# Mutating a nanobody against a bacterial lipocalin-like protein

The target is a bacterial lipocalin-like domain-containing protein: MKWILALMAVSALTASAADISGNWKATAEGPNGAMERTFVFKVEGNKVTGESNSSMMGKSTISDGKVEGDTVTFTLNGKFGDQEVKLNYKGKINGNEIKFSSEMAGGGGGGAPIEWTAKKQ

The starting nanobody, numbered sequentially rather than by an antibody scheme: QVQLVESGGGLVQPGGSLRLSCAASGFTVSERDMYWVRQAPGKGPEWLSHMSPGSGTKKYTDSVKGRFTISRDNAKNTLYLQMNSLKPDDTAVYYCVAIEDFNIEYLYWGQGTQVTVSS

The two are predicted to dock like this:
């Protein structure tokens, strides 16, 4: 009597780059209460482009944006006055939510990243 | 608890002068990047001037360079903006802003002070 164990292969589609295209609203805890930032993403293949806005910093542009599985990374290029600044964002995508962390590019910041919760609008 | 309280705004004629003050509590002004920002009705924020921590290096946007001077009094924990040769286009709410050293997206704002330049 032969016992054959049938291994049921669950074929999960290996997620290629998640398509986060669209409008997102991110919030974080800030020193004067909740901070807000909006994102408009466009995904083409693995590449992410777009822009972000906040009421106090104004418009920032995305560069070096990539999505790989459930991970998205990009640089925001913004200004404080006439000083150009770069901010590194790293996010974990879960459906209509992305958990971002952000910090200054170039190693000038030694402190904790800012933690954002982004929701697709 | 960090607080910034702006004062010294008001109505002034073109060519006049005002000195804005920003009294800070909960942190030391010489230890943070400090800014003056203004917002006119229907416009986005304009970042006017910066004072670095420690050395106090001063920077200005072109629209105010030569007319406005940022300074601080560490004994009073206060930031200042001396505004000379005021123009109607300088009419705005003026804000004092502090930034965390390592998280520049952490912005502390005061309530603002209104400056109106009108004949």
């Amino acid at each position: 009597m032969k016992w054959i164990l049938a291994l049921m292969a669950v074929s999960a589609l290996t997620a290629s780059a998640a398509d986060i295209s669209g409008n997102w609203k991110a919030t974080a805890e800030g020193p004067n209460g909740a901070m807000e930032r909006t994102f408009v993403f466009k995904v083409e293949g693995n590449k992410v482009t777009g822009e972000s806005n906040s009421s106090m910093m104004g418009k920032s542009t995305i560069s070096d944006g990539k999505v790989e599985g459930d991970t998205v990374t990009f640089t925001l290029n913004g200004k404080f006055g006439d000083q150009e600044v770069k901010l590194n964002y790293k996010g974990k995508i879960n459906g209509n939510e992305i958990k971002f962390s952000s910090e200054m590019a170039g190693g000038g910041g030694g402190g904790a990243p800012i933690e954002w919760t982004a929701k697709k609008q | 608890q960090v607080q910034l309280v702006e004062s010294g705004g008001g109505l002034v004629q073109p060519g006049g002068s005002l000195r804005l003050s920003c009294a800070a509590s909960g942190f030391t002004v010489s230890e943070r990047d400090m800014y003056w920002v203004r917002q006119a009705p229907g416009k986005g924020p304009e970042w006017l001037s910066h004072m670095s921590p420690g050395s106090g290096t001063k920077k200005y946007t072109d629209s105010v360079k030569g007319r406005f001077t940022i300074s601080r009094d560490n004994a009073k924990n206060t930031l200042y903006l001396q505004m000379n040769s005021l123009k109607p286009d300088d009419t705005a709410v003026y804000y004092c802003v502090a930034i965390e050293d390592f998280n520049i997206e952490y912005l502390y704002w005061g309530q603002g002070t209104q400056v109106t330049v009108s004949s």

All structures and binding outcomes here are computed predictions, not experimental measurements.

## L107Y

Leu107, in the binder's CDR3, rests against target Met56 and Phe80. In this binder, L107Y is predicted to boost binding, and the candidate becomes the incumbent, the best design so far. Tyr107 keeps the same partners, so the gain probably comes from fit: a ring offers a broader face to a methionine and a phenylalanine.

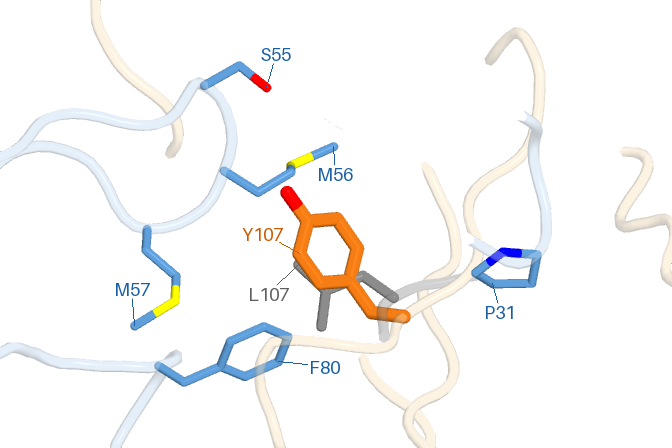
L107Y near target Met56 and Phe80, with the old side chain gray, the new one orange and target residues blue. Here and below, any dashes link polar atoms that lie close in one sampled model; some don't hold up in repeat predictions, and the text doesn't count them.

## I104V/E105H

Binder Ile104 packs against target Phe80, Val85 and Met104. Its neighbor Glu105 forms a salt bridge with target Arg37, hydrogen bonds to Tyr89 and Ser102, and touches Leu87. The variant's affinity is estimated to be lower than the incumbent's, and it is dropped. Val104 keeps its partners, while His105 retains the Tyr89 bond but loses the salt bridge and the Ser102 bond. The missing charge is a plausible cause, though the smaller valine may contribute.

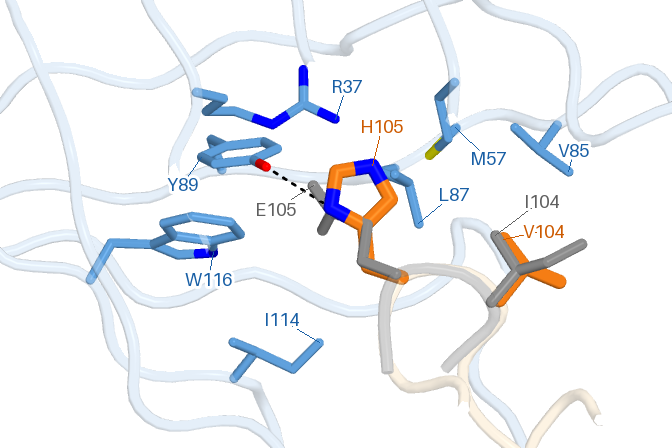
I104V/E105H among target Arg37, Val85, Leu87 and Tyr89.

## Y35L/Y106R

Binder Tyr35, in CDR1, touches target Phe80 and hydrogen bonds to Gln83, while binder Tyr106 lies across target Gly30, Pro31, Met35 and Ile114. Set against the incumbent, this candidate is a far weaker binder in the prediction and is discarded. It has no reliable modelled pose. Both mutations take a ring off a largely nonpolar surface, and either could be responsible.

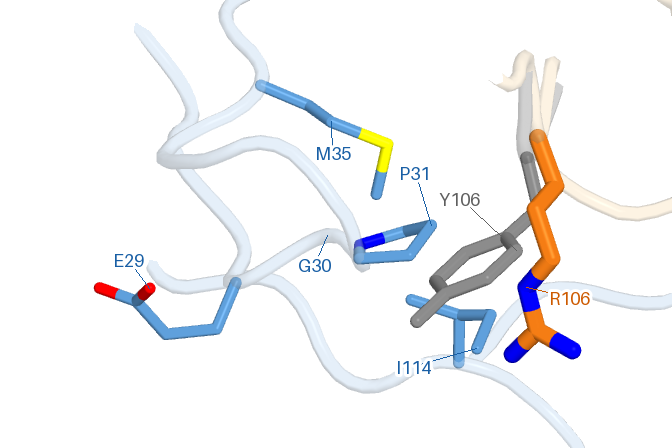
Y106R beside target Gly30, Pro31, Met35 and Ile114.

## Y107W

Binder Tyr107 sits against target Met56 and Phe80. Y107W leaves predicted binding about the same, so tyrosine stays. Trp107 touches target Met56 and Met57 but gives up Phe80. The binder's framework Trp47 also loses Met56 and Phe80, and it and binder Lys59 meet target Asp82 instead. The larger ring seems to be accommodated by trading one set of contacts for another.

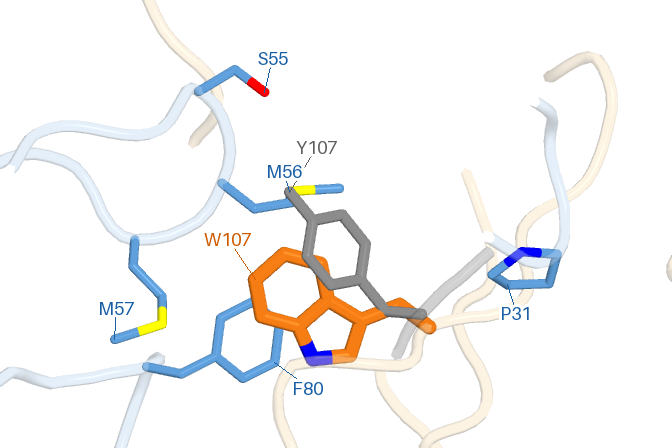
Y107W beside target Met56, Met57 and Phe80.

## D101Y/N103R

In CDR3, Asp101 only grazes target Gly109, and Asn103 touches target Ile114. The D101Y/N103R variant's affinity is estimated to exceed the incumbent's, and both mutations are carried forward. Tyr101 brushes target Met104. Arg103 keeps Ile114, extends along target Gly111 and Ala112, and hydrogen bonds to the Ala112 backbone. Arginine's reach suits a loop with exposed carbonyls, but this candidate cannot apportion the gain between the mutations.

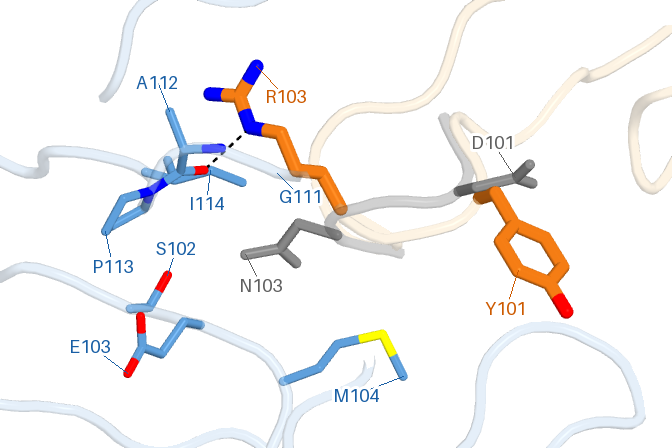
D101Y/N103R near target Met104, Gly111, Ala112 and Ile114.

## E105R

Binder Glu105 pairs with target Arg37 and hydrogen bonds to Tyr89 and Ser102. Compared with the incumbent, E105R is modelled as a far weaker binder, and glutamate is retained. No pose can be placed with confidence. The likely trouble is a longer, positive side chain facing Arg37, which would replace attraction with repulsion and remove the acceptor for the two hydroxyls.

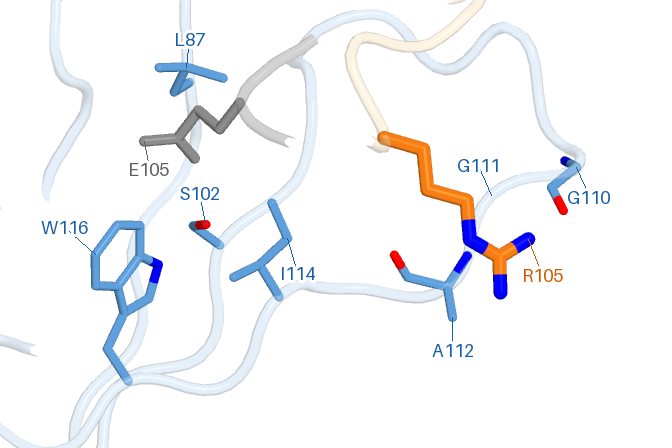
E105R laid onto the incumbent's pose, near target Leu87, Ser102, Ile114 and Trp116.

## I99L

Ile99, near the base of CDR3, touches target Phe80. In this binder, I99L is expected to reduce binding and is not kept. Leu99 still reaches Phe80, but binder Val97 no longer does. Moving the side-chain branch may disturb how neighboring residues settle around that ring.

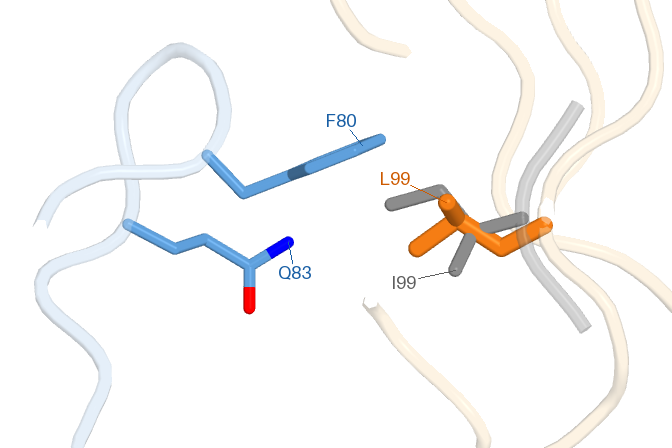
I99L beside target Phe80 and Gln83.

## F102D/I104F

Binder Phe102 lies along target Gly108, Gly109 and Gly110, and binder Ile104 meets target Phe80, Val85 and Met104. Estimated affinity falls below the incumbent's, so both mutations are dropped. Asp102 touches only Gly109, whereas Phe104 keeps the old partners and adds target Gln83. Reduced coverage of the glycines or crowding at binder position 104 could each account for the result.

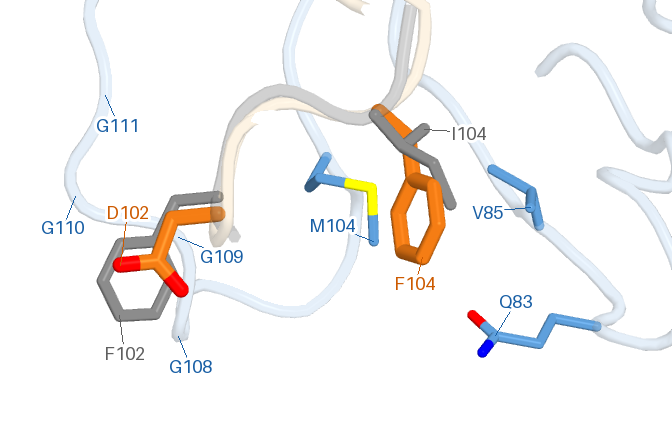
F102D/I104F near target Gln83, Val85, Met104 and Gly108 to Gly111.

## F102Y/R103N

Binder Phe102 covers target Gly108 to Gly110, while Arg103 runs along target Gly111, Ala112 and Ile114 and bonds to the Ala112 backbone. Against the incumbent, this candidate is a weaker predicted binder and is set aside. Tyr102 shifts to Gly111, and Asn103 retains only Ile114. The lost backbone bond is a reasonable suspect, though the two mutations are confounded here.

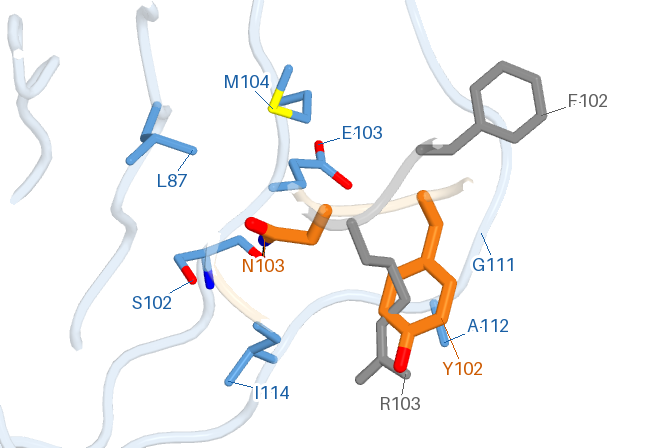
F102Y/R103N near target Met104, Gly111, Ala112 and Ile114.

## F102M

Binder Phe102 again starts against target Gly108 to Gly110. F102M reduces computed binding, so the incumbent stands. Met102 touches only Gly108. Glycines expose flat stretches of backbone, which a ring probably covers better than a narrow, flexible chain does.

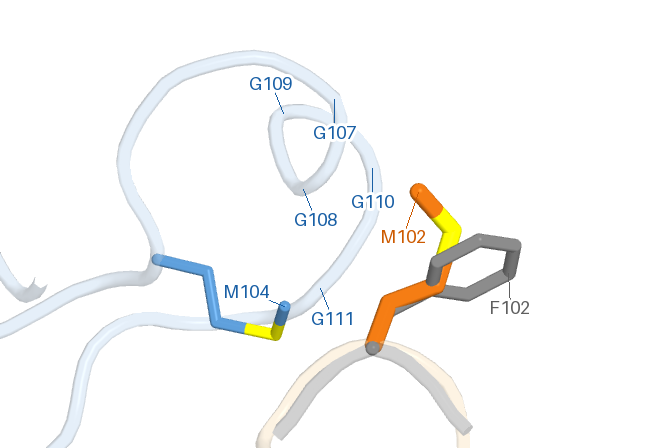
F102M beside the target loop from Gly107 to Gly111.

## Y107Q

Binder Tyr107 contacts both target Met56 and Phe80. The Y107Q variant's affinity is estimated to be far lower than the incumbent's, and it is discarded. Gln107 touches Met56 and hydrogen bonds to its backbone, but leaves Phe80. Binder Trp47 loses Met56, and binder His50 loses a hydrogen bond to target Asp82. Since tryptophan also left Phe80 without a net cost, the better explanation is probably that a polar amide cannot replace a broad hydrophobic surface here.

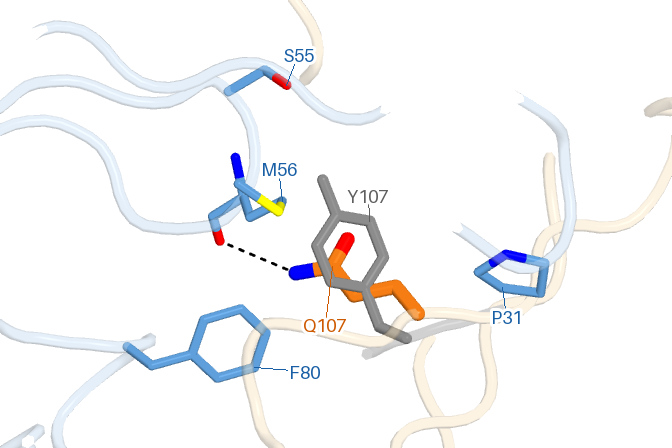
Y107Q beside target Met56 and Phe80.

## V97W/E105H

Binder Val97 touches target Phe80, and Glu105 holds its polar network with target Arg37, Tyr89 and Ser102. Set against the incumbent, the candidate is predicted to be a far weaker binder and is dropped. Trp97 adds target Met56, but binder Trp47 moves off Met56 and Phe80 toward Asp82. His105 touches only target Ile114, with the whole network gone. That loss fits the earlier mutations of Glu105, although the bulk of Trp97 may add to it.

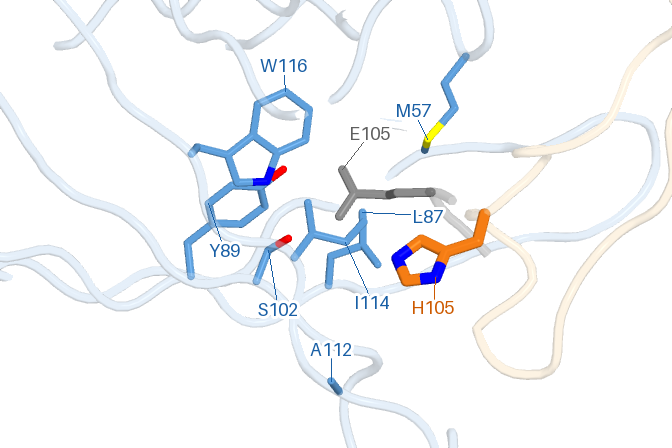
E105H near target Leu87, Tyr89, Ser102 and Ile114.

## F102Y

Binder Phe102, lying on target Gly108 to Gly110, now changes to tyrosine with Arg103 left in place. In this binder, F102Y is predicted to boost binding, and it becomes the incumbent. Tyr102 rests on Gly108 and Gly110, and binder Tyr35 gains a hydrogen bond to the target Phe80 backbone. A ring with a polar tip may suit the exposed loop, though no bond from that hydroxyl appears. The comparison also points to R103N as the liability in F102Y/R103N.

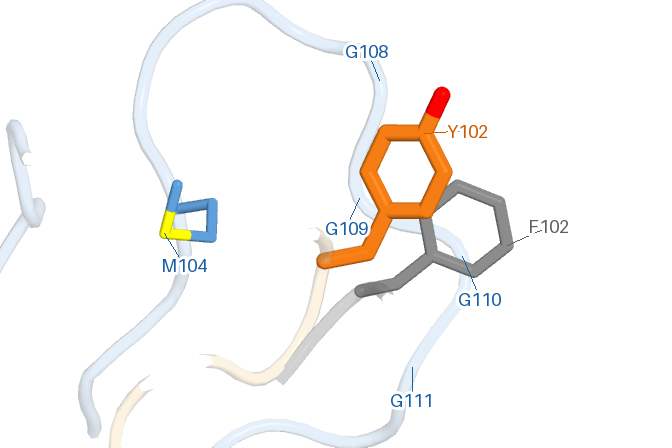
F102Y beside target Met104 and Gly108 to Gly111.

## Y102T

Binder Tyr102 leans on target Gly108 and Gly110. The Y102T variant's estimated affinity is below the incumbent's, so tyrosine remains. Thr102 reaches only target Gly109, and a new contact between binder Pro45 and target Met56 does not compensate. Threonine offers a hydroxyl without a ring, which again suggests that the flat surface matters.

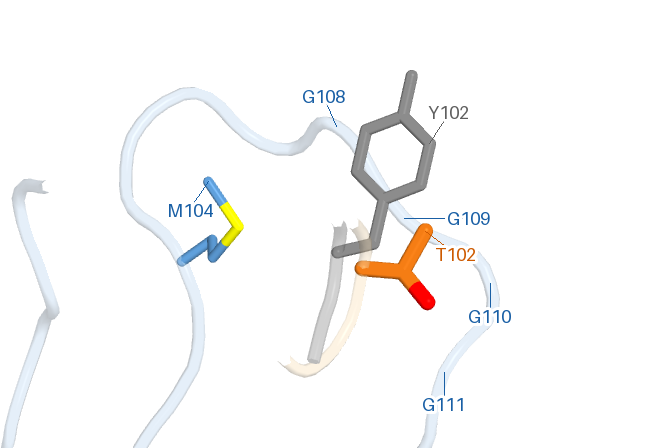
Y102T beside target Gly108 to Gly111.

## Y101M/Y106F

Binder Tyr101 touches target Met104, and Tyr106 lies on target Gly30, Pro31 and Ile114. Relative to the incumbent, this candidate is modelled as a far weaker binder and is discarded. Met101 finds no stable partner, while Phe106 keeps its predecessor's contacts. Binder Tyr35 loses hydrogen bonds to target Asp82 and the Phe80 backbone. Losing the ring at 101 may be costly, but the missing hydroxyl at 106 cannot be excluded.

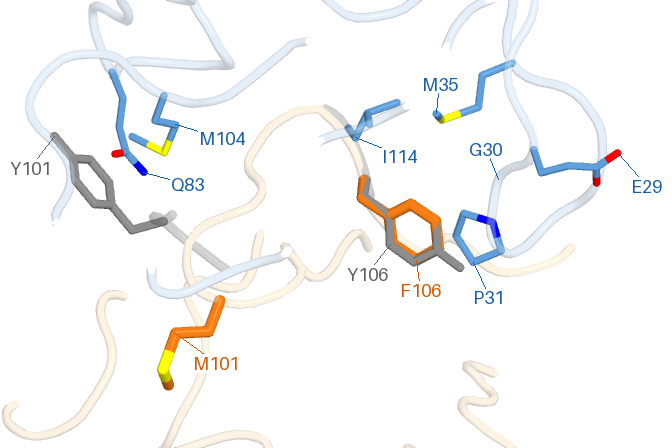
Y101M/Y106F near target Gly30, Pro31, Met104 and Ile114.

## Y106L

Binder Tyr106, against target Gly30, Pro31 and Ile114, now changes alone. Y106L sharply reduces predicted binding and is not kept. Leu106 holds Pro31 and Ile114 but exchanges Gly30 for target Met35. Elsewhere, binder Val97 and Tyr102 lose target Phe80 and Gly108 respectively, and binder Tyr35 loses its Phe80 backbone bond. Hydrophobicity alone seems insufficient: tyrosine probably lies well against the glycine–proline turn and helps position the rest of CDR3.

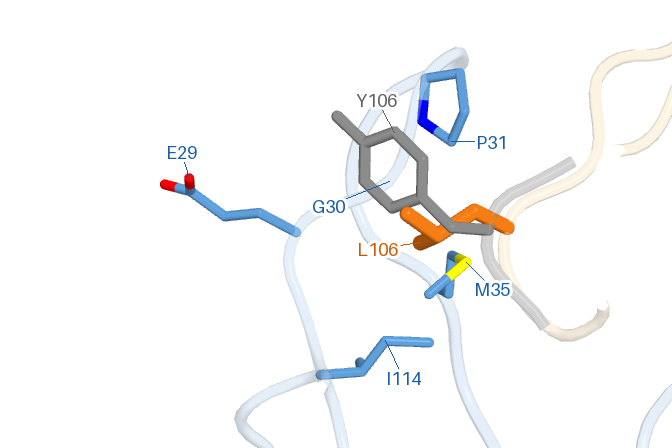
Y106L beside target Gly30, Pro31, Met35 and Ile114.

## R32Y/I99N

Binder Arg32, in CDR1, has no persistent contact with the target, while Ile99 touches target Phe80. The variant's affinity is estimated to be higher than the incumbent's, and both mutations are carried forward. Tyr32 is likewise without a steady partner, Asn99 still touches Phe80, and binder Tyr35 actually loses its bonds to target Asp82 and the Phe80 backbone. The contacts do not explain the gain, and neither mutation can claim it alone.

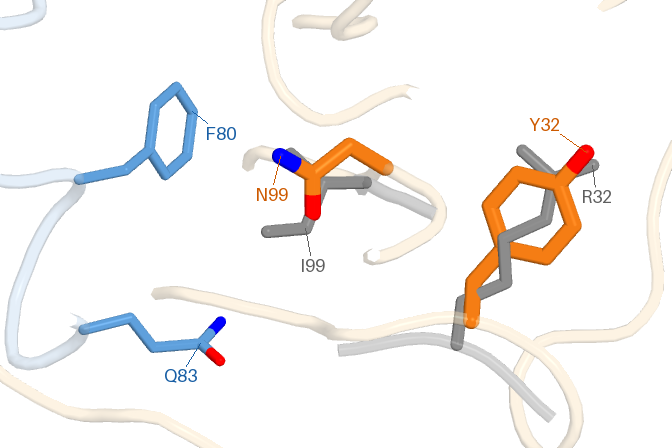
R32Y/I99N, with target Phe80 and Gln83.

## R103D

Binder Arg103 hydrogen bonds to the backbone of target Ala112 and Pro113 and packs against Ala112 and Ile114. Set against the incumbent, R103D is a far weaker predicted binder, so arginine stays. The variant has no dependable pose. Aspartate is short, negative and unable to donate to backbone carbonyls, which may explain why it appears even less suitable than asparagine.

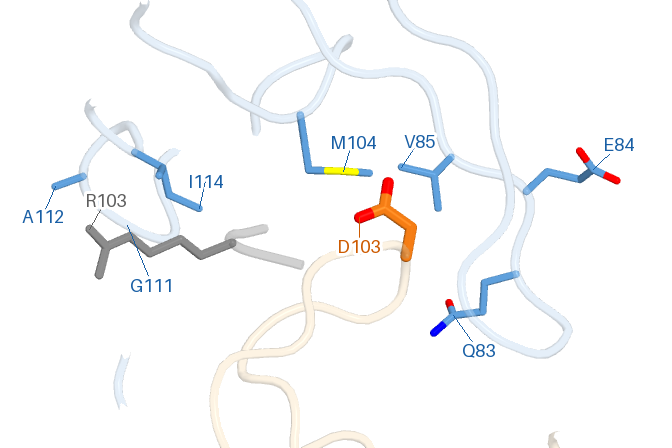
R103D laid onto the incumbent's pose, near target Gly111, Ala112 and Ile114.

## I104L

Binder Ile104 fits against target Phe80, Val85 and Met104. In this binder, I104L is computed to reduce binding greatly and is dropped. Leu104 keeps the same partners, but binder Tyr101 loses target Met104 and binder Arg103 loses target Ile114. The two isomers differ in branching, so isoleucine's particular shape probably helps hold the neighboring residues against the target.

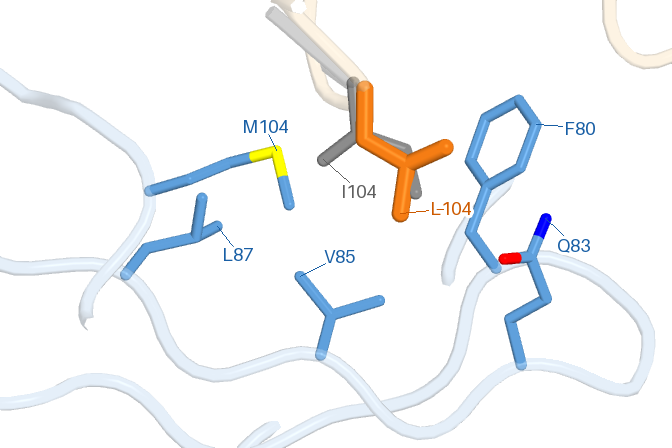
I104L among target Phe80, Val85, Leu87 and Met104.

## The final design

The best design overall carries R32Y/I99N/D101Y/F102Y/N103R/L107Y. It has a confidently modelled interface and is predicted to bind far better than the starting nanobody.

Its sequence is: QVQLVESGGGLVQPGGSLRLSCAASGFTVSEYDMYWVRQAPGKGPEWLSHMSPGSGTKKYTDSVKGRFTISRDNAKNTLYLQMNSLKPDDTAVYYCVANEYYRIEYYYWGQGTQVTVSS

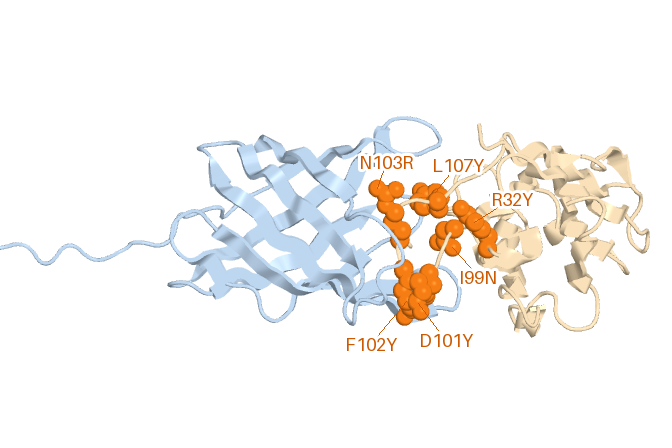
The final complex, with the target pale blue, the binder pale orange and side chains that differ from the start as orange spheres.

## What this target wants from a binder

The predictions favor an interface carried mainly by CDR3, with hydrophobic packing around target Phe80 and Met56. Binder position 107 does best with an aromatic ring, either tyrosine or tryptophan, and poorly with glutamine. Position 104 favors isoleucine against target Phe80, Val85 and Met104, where even leucine is costly. Binder Tyr35, Val97 and framework Trp47 and Trp109 complete this surface, though none is tested alone.

Two charged binder residues are worth preserving. Glu105 complements target Arg37, Tyr89 and Ser102; arginine there is strongly disfavored, and both candidates with histidine fare worse. Arg103 supplies a long hydrogen bond donor for the backbone of target Ala112 and Pro113, a role that asparagine and especially aspartate fill poorly in the models.

Against the target's glycine-containing loops, the predictions favor flat rings: Tyr106 on Gly30 and Pro31, and Tyr102, ahead of phenylalanine, on the glycine run. Leucine at 106 and methionine or threonine at 102 are best avoided, as is leucine at 99. Binder Tyr32, Asn99 and Tyr101 belong to the preferred design, but each arrives with another mutation, so its own contribution remains uncertain. Throughout, keeping the same contact partners is no guarantee of keeping predicted affinity, and side-chain shape deserves as much attention as chemistry.